Researcher: The target is the small subunit of 3-phenylpropionate/cinnamic acid dioxygenase from Burkholderiales.

Target sequence: MNQCITLDSRLRRFVYDENRLLDERRFDEWFELFAEEGVYWVPARAGQTDKEGEPSIALEGRLLLKLRVDRLKHERAHSLHPQVRSMHVVQRPRVEEPEGGLDAVSCNLVYFEYQGGSQLVLGAQVRYLLREAEGRLLIVEKRVQLLDCDAYLPAIQLFI

Starting minibinder sequence: GEKYEIVIVEVKIPLSEIPDIYEALLDLFRKYKAEYGTLLGNSVTYDPVTGIVTFFFVFARKIN

Modelled complex:
């Protein structure tokens, strides 16, 4: 007897899988999760809605994402210092009401980044807008709202 | 119709020379938006070993 995997279960699994790719430094696979129109968005302040009128910590479509992924791969070959590492601690994902025909799922996140004796710890609320194409879920928007982005802007090396 | 080109701006500044990363981001954004027009994307990254903050911006600049 085959069990039908619910959409909710697929959405929750996607959140865990996406974060695991980042911690395992599988950046090419992570990049392919993004739809052609997909964006990785880290707003610079609480309540930011205008992507064009003010800058973000990150607003990266496939062009910028590919450039950063390629830099991370090539900088490894020339580095004389310890590799930066990350850990994403994902709280229970919550399936949200669809938005504009897109599936929505969110989670609370504790993000750790470590290199050479320095550790950065950030709290965030993450929201994914996803569409299905040929049996796969693709990211149209991954929005990472940092807990206290208005206070002091941290210097981040990897993807949250 | 209208034609555009993609402009990528990369600015590297030592963190020690940046009292406030967000203020630097805003200053750079305003400078390059005035010159290039529509922002398509941006990022801010940091390498603590070199101490360098890298600002990226991508603009769509209108071609006459």
């Amino acid at each position: 007897m085959n069990q039908c995997i619910t959409l909710d279960s697929r959405l929750r699994r996607f959140v865990y899988d996406e974060n695991r790719l980042l911690d395992e430094r599988r950046f090419d696979e992570w990049f392919e999760l993004f739809a052609e129109e997909g964006v990785y968005w880290v707003p610079a302040r609480a309540g930011q809605t205008d992507k064009e009128g003010e800058p973000s910590i990150a607003l990266e479509g496939r062009l910028l994402l590919k450039l950063r992924v390629d830099r991370l791969k090539h900088e490894r070959a020339h580095s004389l210092h310890p590799q930066v590492r990350s850990m994403h601690v994902v709280q229970r994902p919550r399936v949200e009401e669809p938005e504009g025909g897109l599936d929505a799922v969110s989670c609370n996140l504790v993000y750790f980044e470590y290199q050479g004796g320095s550790q950065l710890v950030l709290g965030a609320q993450v929201r994914y807008l996803l569409r299905e194409a040929e049996g796969r879920l693709l990211i149209v928007e991954k929005r990472v709202q940092l807990l206290d982005c208005d206070a002091y802007l941290p210097a981040i090396q990897l993807f949250i | 119709g209208e034609k555009y080109e993609i402009v990528i701006v990369e600015v590297k500044i030592p963190l020690s020379e940046i009292p406030d990363i967000y203020e630097a981001l805003l200053d750079l954004f305003r400078k390059y938006k005035a010159e290039y027009g529509t922002l398509l994307g941006n990022s801010v990254t940091y390498d603590p070993v070199t101490g360098i903050v890298t600002f990226f911006f991508v603009f769509a600049r209108k071609i006459n």

Modeller: All structures and binding effects discussed here are computed predictions, not measurements.

Researcher: What happens with isoleucine in place of the binder's Leu40?

Modeller: Predicted binding is essentially unchanged, so the starting design remains the baseline. In the binder's second strand, either side chain only grazes the target's Leu59, which may explain why the branching matters little. Binder Thr38 gains a contact with target Glu52, to no clear benefit.

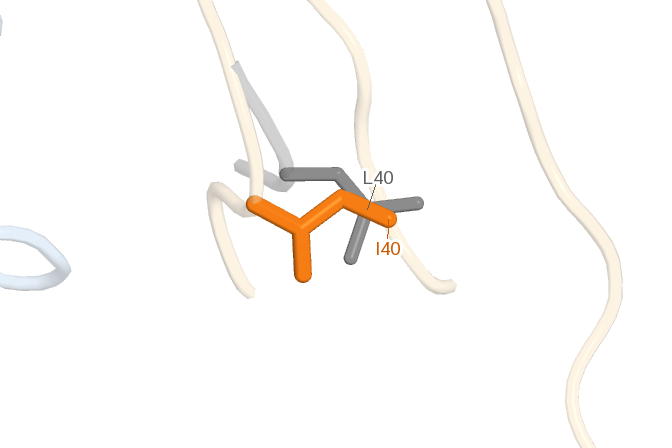
Isoleucine in place of Leu40, with the old side chain gray and the new one orange; target residues, blue in close-ups, are too distant to appear here. In every panel, a dashed line is a polar contact in that particular model; some don't hold up in repeat predictions, and the text doesn't count them.

Researcher: And arginine in place of Val49?

Modeller: The predicted effect is neutral, and valine stays. This binder loop residue rests against the target's His81, and arginine does the same, with no new partner for its positive charge.

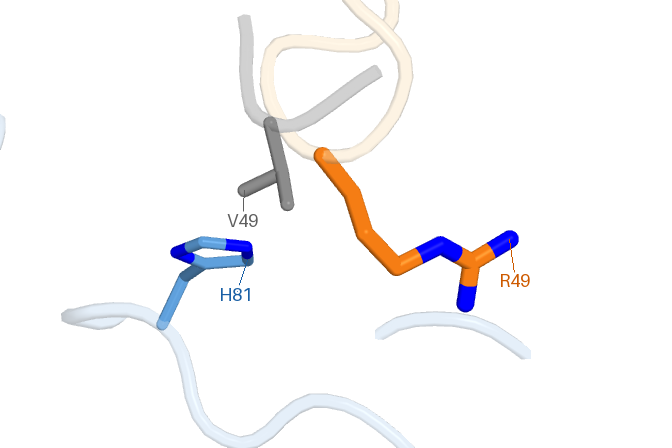
Arginine in place of Val49 beside target His81, with the old binder laid onto the new pose.

Researcher: What about asparagine in place of Ser43?

Modeller: This mutant is predicted to bind more tightly and becomes the baseline. Serine, in the second strand, lies against the target's Glu60. Asparagine keeps that contact, adds a hydrogen bond to Glu60 and also reaches target Ala58. Its longer side chain probably brings a hydrogen-bond donor within better reach of the glutamate.

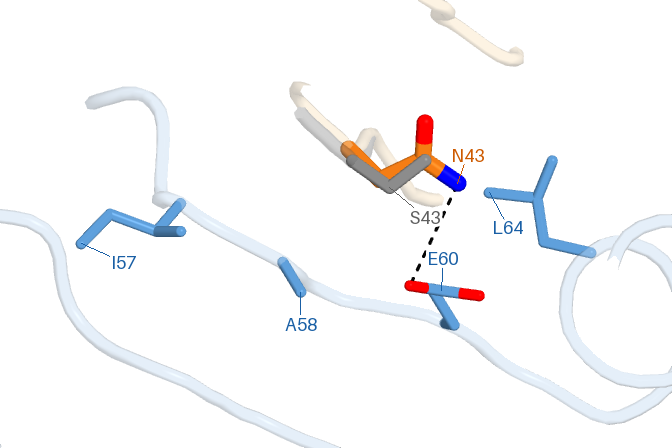
Asparagine in place of Ser43, with target Ile57, Ala58, Glu60 and Leu64.

Researcher: Suppose we combine glutamate in place of Ser16, serine in place of Gly41 and glutamine in place of Asn43.

Modeller: Predicted binding is greatly reduced, so the baseline stands. Binder loop position 16 has no lasting target contact either way. In the second strand, glycine only skims target Leu59 and Leu64, whereas serine hydrogen-bonds to the Leu59 backbone and presses on Leu64. Glutamine still bonds to target Glu60 but loses Ala58. Crowding along the strand is plausible, though no single edit can be blamed.

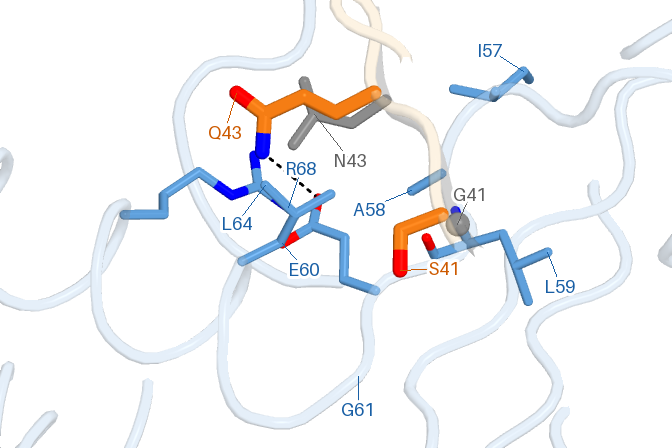
Glutamine in place of Asn43 and serine in place of Gly41, near target Ala58, Leu59, Glu60 and Leu64.

Researcher: How about histidine in place of Ile21, lysine in place of Leu25 and tyrosine in place of Gly41?

Modeller: The predicted effect is strongly negative, and none is kept. The mutant has no reliable placement on the target, so its contacts are unknown. In the baseline's first helix, Ile21 meets target Leu153 and Leu25 meets target Pro55. Polar replacements may suit those nonpolar partners poorly, and tyrosine may not fit where glycine sits.

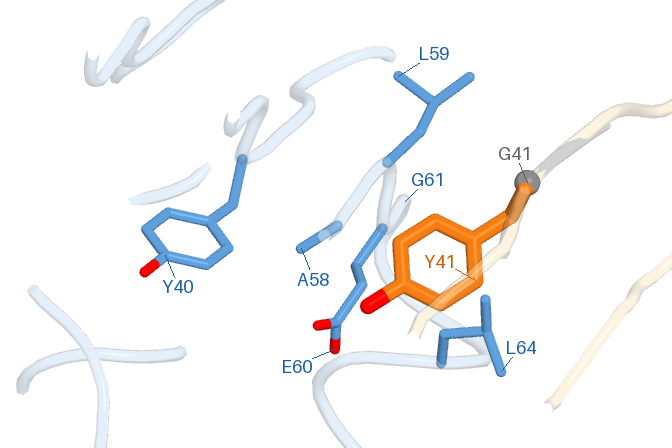
Tyrosine in place of Gly41, laid onto the baseline's pose, near target Tyr40, Leu59 and Leu64.

Researcher: What of aspartate in place of Phe29, serine in place of Leu39 and alanine in place of Val58?

Modeller: Predicted binding is about the same, and the baseline holds. Phe29, in the first helix, covers target Gly53, Glu54 and Pro55, while aspartate retains only Pro55. Ser39 loses leucine's faint contacts with that loop, and the binder's Ala58 still touches target Leu64. Elsewhere, binder Val44 loses target Leu153, but binder Ile6 meets target Leu63, binder Glu10 forms a salt bridge with target Arg71, and binder Tyr46 bonds backbone to backbone with target Ile156. These gains may offset the losses.

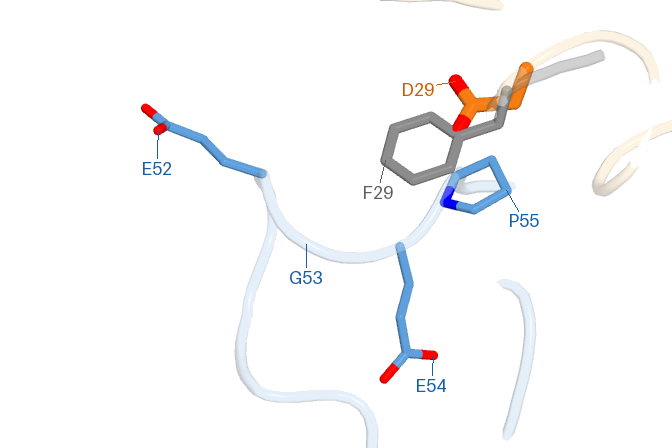
Aspartate in place of Phe29, with target Glu52, Gly53, Glu54 and Pro55.

Researcher: And tyrosine in place of Phe29, aspartate in place of Asn43 and tryptophan in place of Phe56?

Modeller: Together they are predicted to destabilize the complex severely, and they are dropped. With no trustworthy pose, only the baseline offers clues. Aspartate would put a negative charge beside the target's Glu60, and tryptophan could crowd target Leu64 and Leu67, where Phe56 of the third strand rests. Tyrosine adds a hydroxyl near the target's Pro55 loop. Their effects cannot be separated.

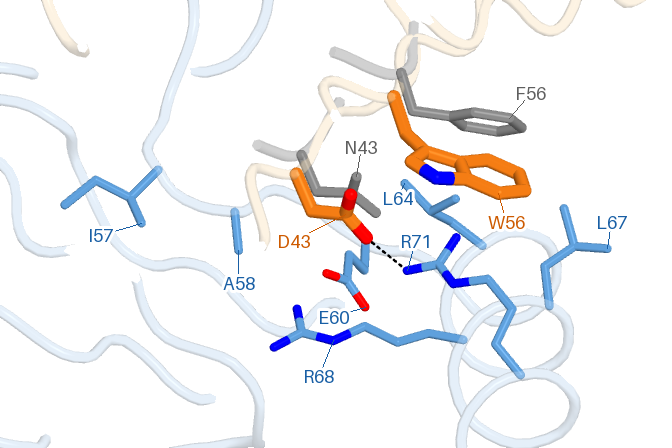
Aspartate in place of Asn43 and tryptophan in place of Phe56, near target Glu60, Leu64 and Leu67.

Researcher: Take valine in place of Ile13, glutamine in place of Leu26 and glutamine in place of Asn43.

Modeller: That mutant is predicted to bind more weakly and is set aside. Position 13, in the binder's first strand, makes no stable target contact, and Gln26 touches target Pro55 as leucine does. Gln43 hydrogen-bonds to target Glu60 and the Leu64 backbone, but again gives up target Ala58. The shorter asparagine may fit better, although the accompanying edits leave that uncertain.

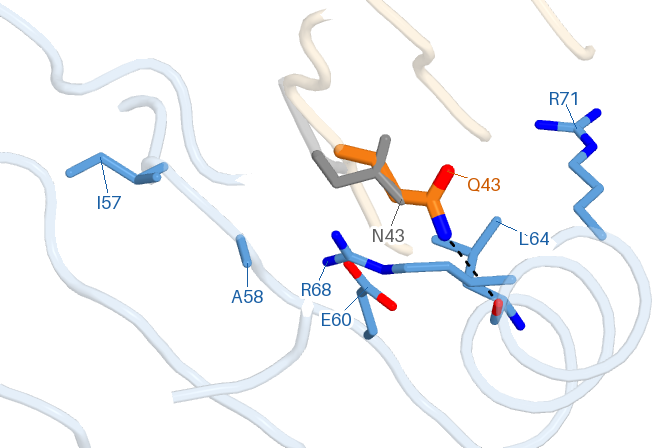
Glutamine in place of Asn43, near target Ala58, Glu60 and Leu64.

Researcher: What follows from isoleucine in place of Phe29, isoleucine in place of Gly41 and tyrosine in place of Thr45?

Modeller: Predicted binding falls sharply, leaving the baseline as it is. No dependable pose emerges. The edits remove the ring covering the target's Pro55 loop, add bulk near target Leu59 and Leu64, and enlarge a residue lying against target Arg68. Any of these could disturb the fit.

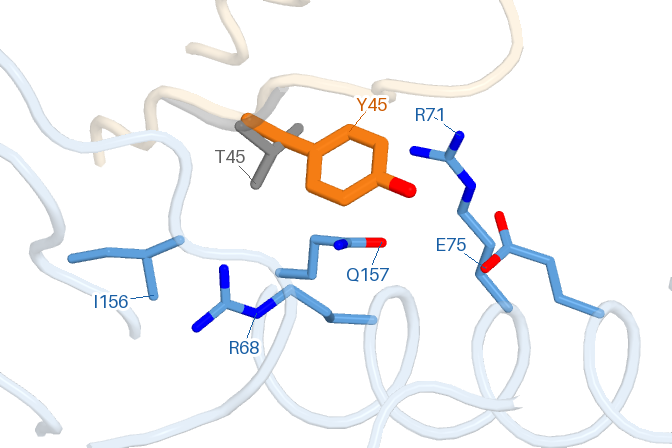
Tyrosine in place of Thr45, laid onto the baseline's pose, near target Arg68, Arg71 and Ile156.

Researcher: And glutamate in place of Leu40, with alanine in place of both Asn43 and Val49?

Modeller: The predicted effect is large and negative, so nothing carries forward. The binder cannot be placed with confidence. Alanine lacks the amide that Asn43 offers target Glu60, and would present less surface than Val49 to target His81. Glutamate also adds negative charge near an acidic stretch of the target, which may contribute.

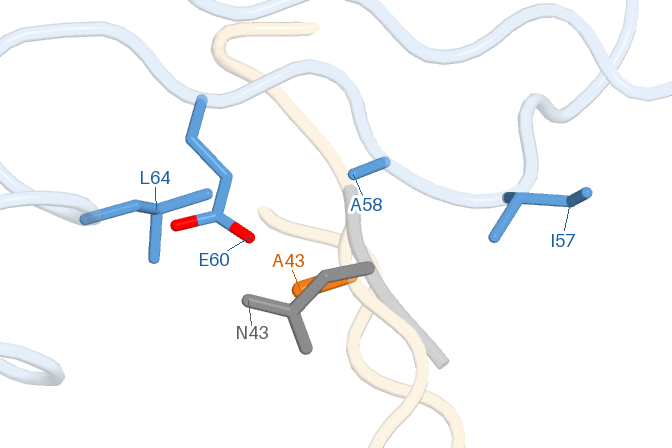
Alanine in place of Asn43, with target Ile57, Ala58, Glu60 and Leu64.

Researcher: What about proline in place of Ile21, arginine in place of Tyr22 and tyrosine in place of Leu26?

Modeller: This combination is predicted to stabilize the complex, and all three edits join Asn43 in the baseline. They lie in the first helix, where proline keeps isoleucine's contact with target Leu153. Tyr22 simply leans on target Ala44, whereas arginine hydrogen-bonds to the target backbone at Ala44 and Cys149 and lies against Asp150. Tyr26 keeps leucine's contact with target Pro55 and extends to Ala44. Arginine plausibly suits the backbone carbonyls and nearby acid while the new ring takes over covering Ala44, but the credit belongs to the set.

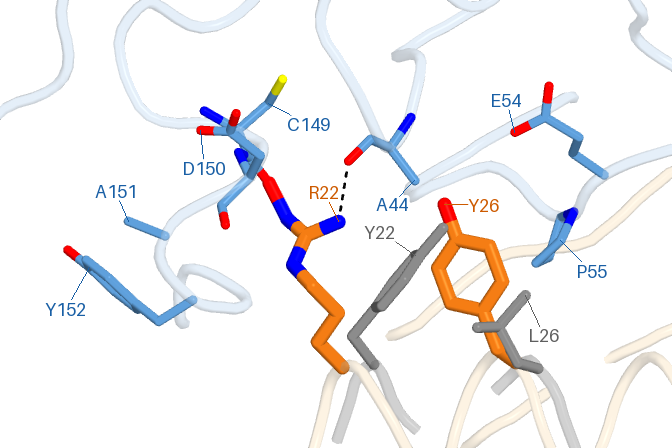
Arginine in place of Tyr22 and tyrosine in place of Leu26, near target Ala44, Pro55, Cys149 and Asp150.

Researcher: How does alanine in place of Val44 compare?

Modeller: Predicted binding is roughly unchanged, and valine is retained. Val44, in the second strand, shares a backbone hydrogen bond with target Ile57, which alanine only brushes. Binder Thr38 gains contact with target Glu52, but the contacts do not clearly explain why the loss is tolerated.

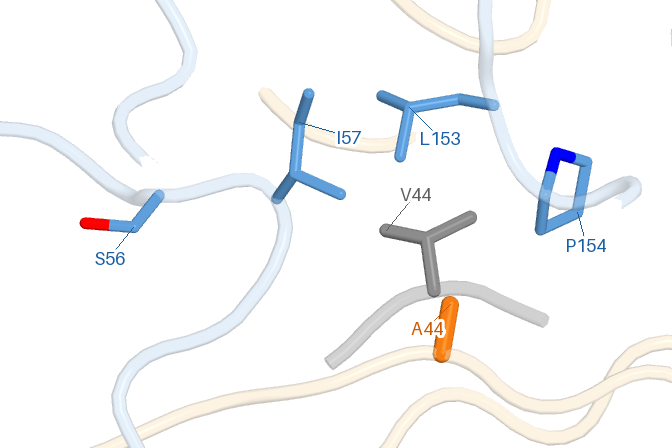
Alanine in place of Val44, with target Ser56, Ile57, Leu153 and Pro154.

Researcher: And asparagine in place of Phe29?

Modeller: Predicted binding is reduced, so phenylalanine stays. Asparagine touches target Pro55 but loses Gly53 and Glu54. Binder Glu10 gains a salt bridge to target Arg71, binder Lys33 bonds to the target's Glu52 backbone, and binder Asn42 meets Pro55, apparently without making up the difference. A broad ring probably covers this loop better, though the earlier aspartate mutant suggests that other edits can compensate.

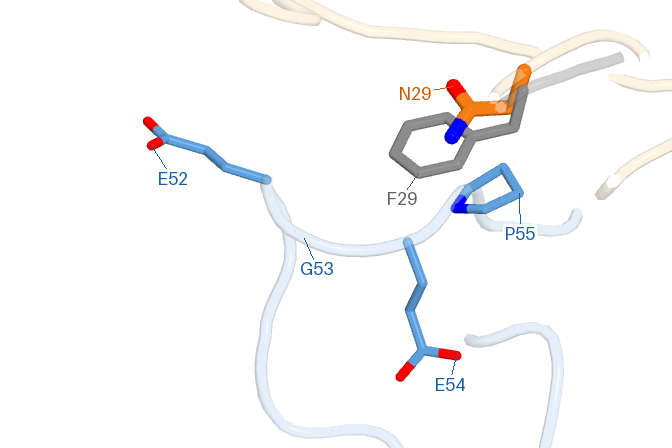
Asparagine in place of Phe29, beside target Glu52 through Pro55.

Researcher: Consider methionine in place of Pro21, arginine in place of Phe29 and methionine in place of Val44.

Modeller: The predicted effect is negative, and the baseline is kept. Met21 preserves the contact with target Leu153. Met44 touches target Ile57 and Leu153 but lacks valine's backbone bond. Arg29 keeps target Pro55 and hydrogen-bonds to the backbone of Glu52 and Gly53. Those bonds may be a poor trade for the ring's broad contact, although the methionines could also be responsible.

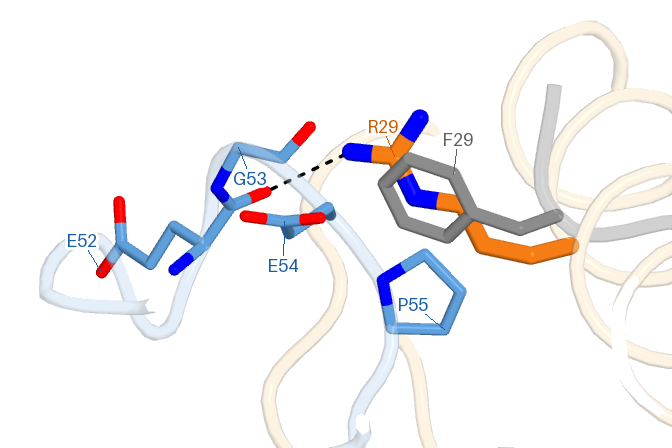
Arginine in place of Phe29, beside target Glu52 through Pro55.

Researcher: What happens with histidine in place of Arg22, lysine in place of Leu39 and valine in place of Leu40?

Modeller: There is little predicted change in binding, and the edits are not adopted. Histidine keeps arginine's links to target Ala44 and Asp150 but loses the bond to Cys149. Lys39 hydrogen-bonds to the target backbone at Lys51 and Glu54, which leucine hardly reaches, while position 40 still only grazes target Leu59. The gain and loss may cancel.

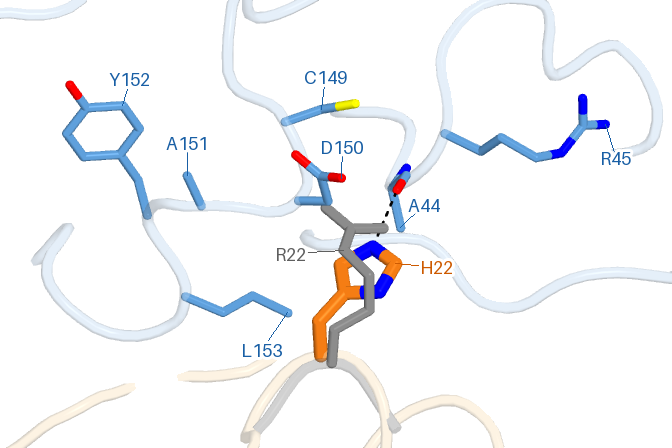
Histidine in place of Arg22, near target Ala44, Cys149 and Asp150.

Researcher: And alanine in place of Phe29?

Modeller: It is predicted to bind more weakly, so Phe29 remains. The methyl group reaches target Pro55 but leaves Gly53 and Glu54 uncovered. Binder Leu39 and Asn42 also settle against Pro55, yet seem unable to substitute for the ring. As with asparagine, this lone edit ties the loss to position 29.

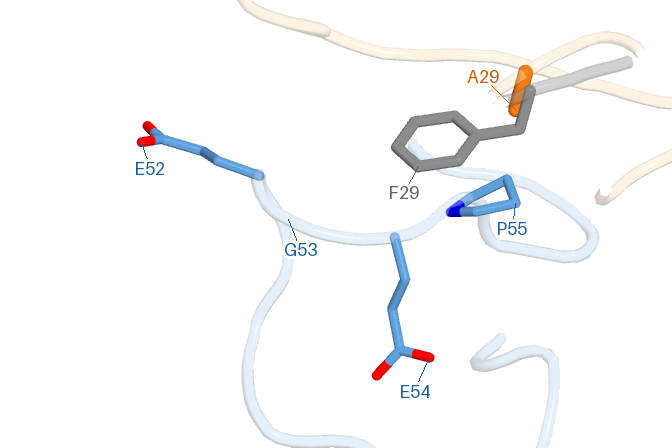
Alanine in place of Phe29, beside target Glu52 through Pro55.

Researcher: How about phenylalanine in place of both Leu25 and Asn42, with tyrosine in place of Thr45?

Modeller: This set is predicted to destabilize the complex greatly and is not kept. Its bound arrangement is uncertain. In the baseline, Leu25 rests on target Pro55, Asn42 bonds to the target backbone at Ser56 and Leu59, and Thr45 lightly touches target Arg68 and Ile156. The added rings may be too bulky to let the two backbones meet.

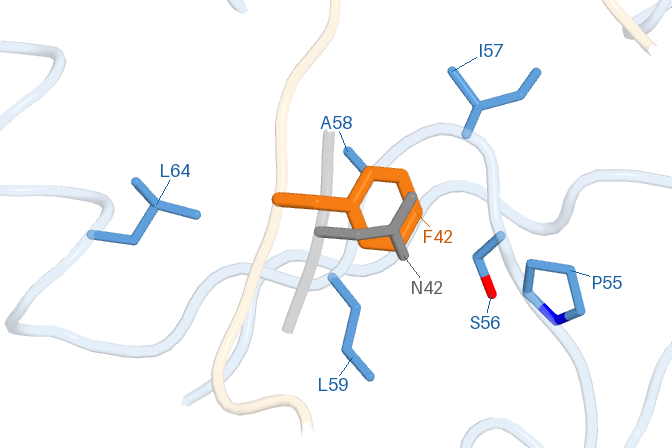
Phenylalanine in place of Asn42, near target Pro55, Ser56 and Leu59.

Researcher: What about lysine in place of both Thr38 and Asn42, with tyrosine in place of Val44?

Modeller: Predicted binding is much reduced, and the baseline stands. Along the second strand, Lys38 loses only a faint contact with target Glu52. Lys42 preserves the bonds to target Ser56 and Leu59, and Tyr44 keeps the backbone bond to target Ile57 while adding contact with Leu153. These contacts do not explain so large a drop.

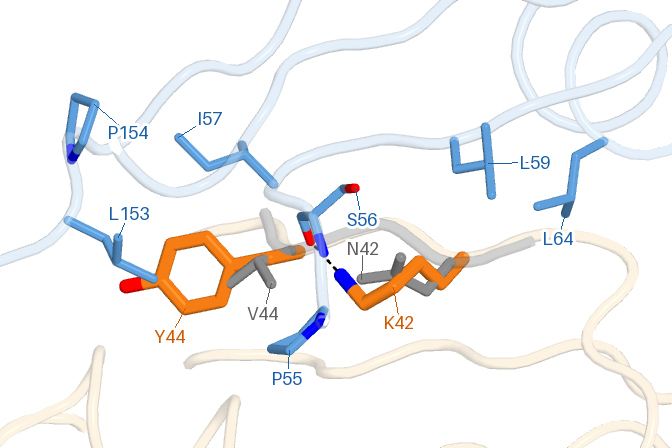
Lysine in place of Asn42 and tyrosine in place of Val44, near target Ser56, Ile57, Leu59 and Leu153.

Researcher: And tyrosine in place of Val49?

Modeller: The predicted effect is about neutral, so valine stays. Tyrosine retains target His81 and also reaches Pro82 and Gln115. Taken with the arginine mutant, this suggests a loop position that tolerates larger side chains without rewarding them.

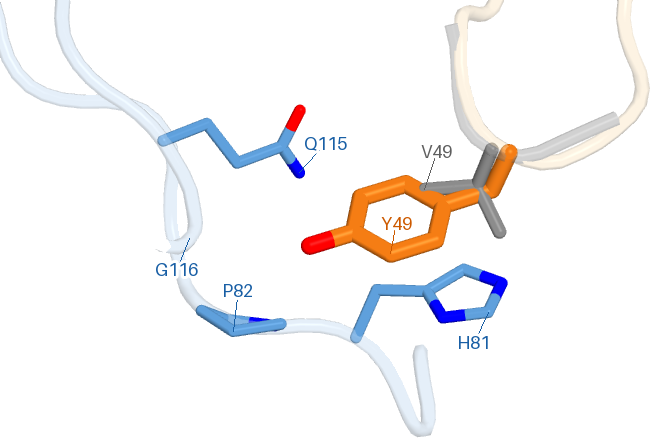
Tyrosine in place of Val49, with target His81, Pro82, Gln115 and Gly116.

Researcher: Which design ranks best overall?

Modeller: The one with proline in place of Ile21, arginine in place of Tyr22, tyrosine in place of Leu26 and asparagine in place of Ser43. It is predicted to bind far more tightly than the start.

Its sequence is: GEKYEIVIVEVKIPLSEIPDPREALYDLFRKYKAEYGTLLGNNVTYDPVTGIVTFFFVFARKIN

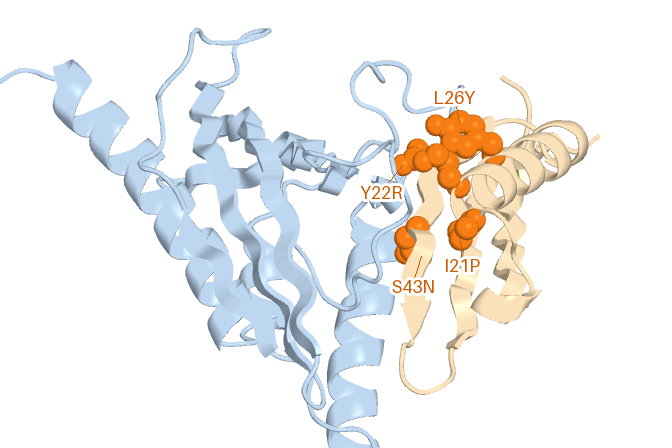
The whole final complex, with the target pale blue, the binder pale orange and side chains that differ from the start as orange spheres.

Researcher: What does this target want from a binder?

Modeller: The predictions favor a strand that pairs with the target backbone, through binder Asn42 and Val44 opposite target Leu59 and Ile57, with Asn43 offering a short, neutral amide to target Glu60. They also favor a helix that covers target Pro55 with the hydrophobic surfaces of Leu25, Tyr26 and Phe29, the ring at 29 having the most direct support. Pro21, Arg22 and Tyr26 are favored as a group, with proline against target Leu153 and arginine donating hydrogen bonds to the target backbone beside Asp150. Binder Phe56 and Val58 supply nonpolar contact with target Leu64, while binder Tyr46 and Pro48 meet target Ala155 and Gln157.

Binder positions 40 and 49 allow some variation. The predictions argue against shrinking Phe29 on its own. They also disfavor replacing Gly41, Asn42 or Asn43, or adding bulk at positions 44 and 45, although that evidence comes from combined edits. Extra contacts alone do not ensure better predicted binding.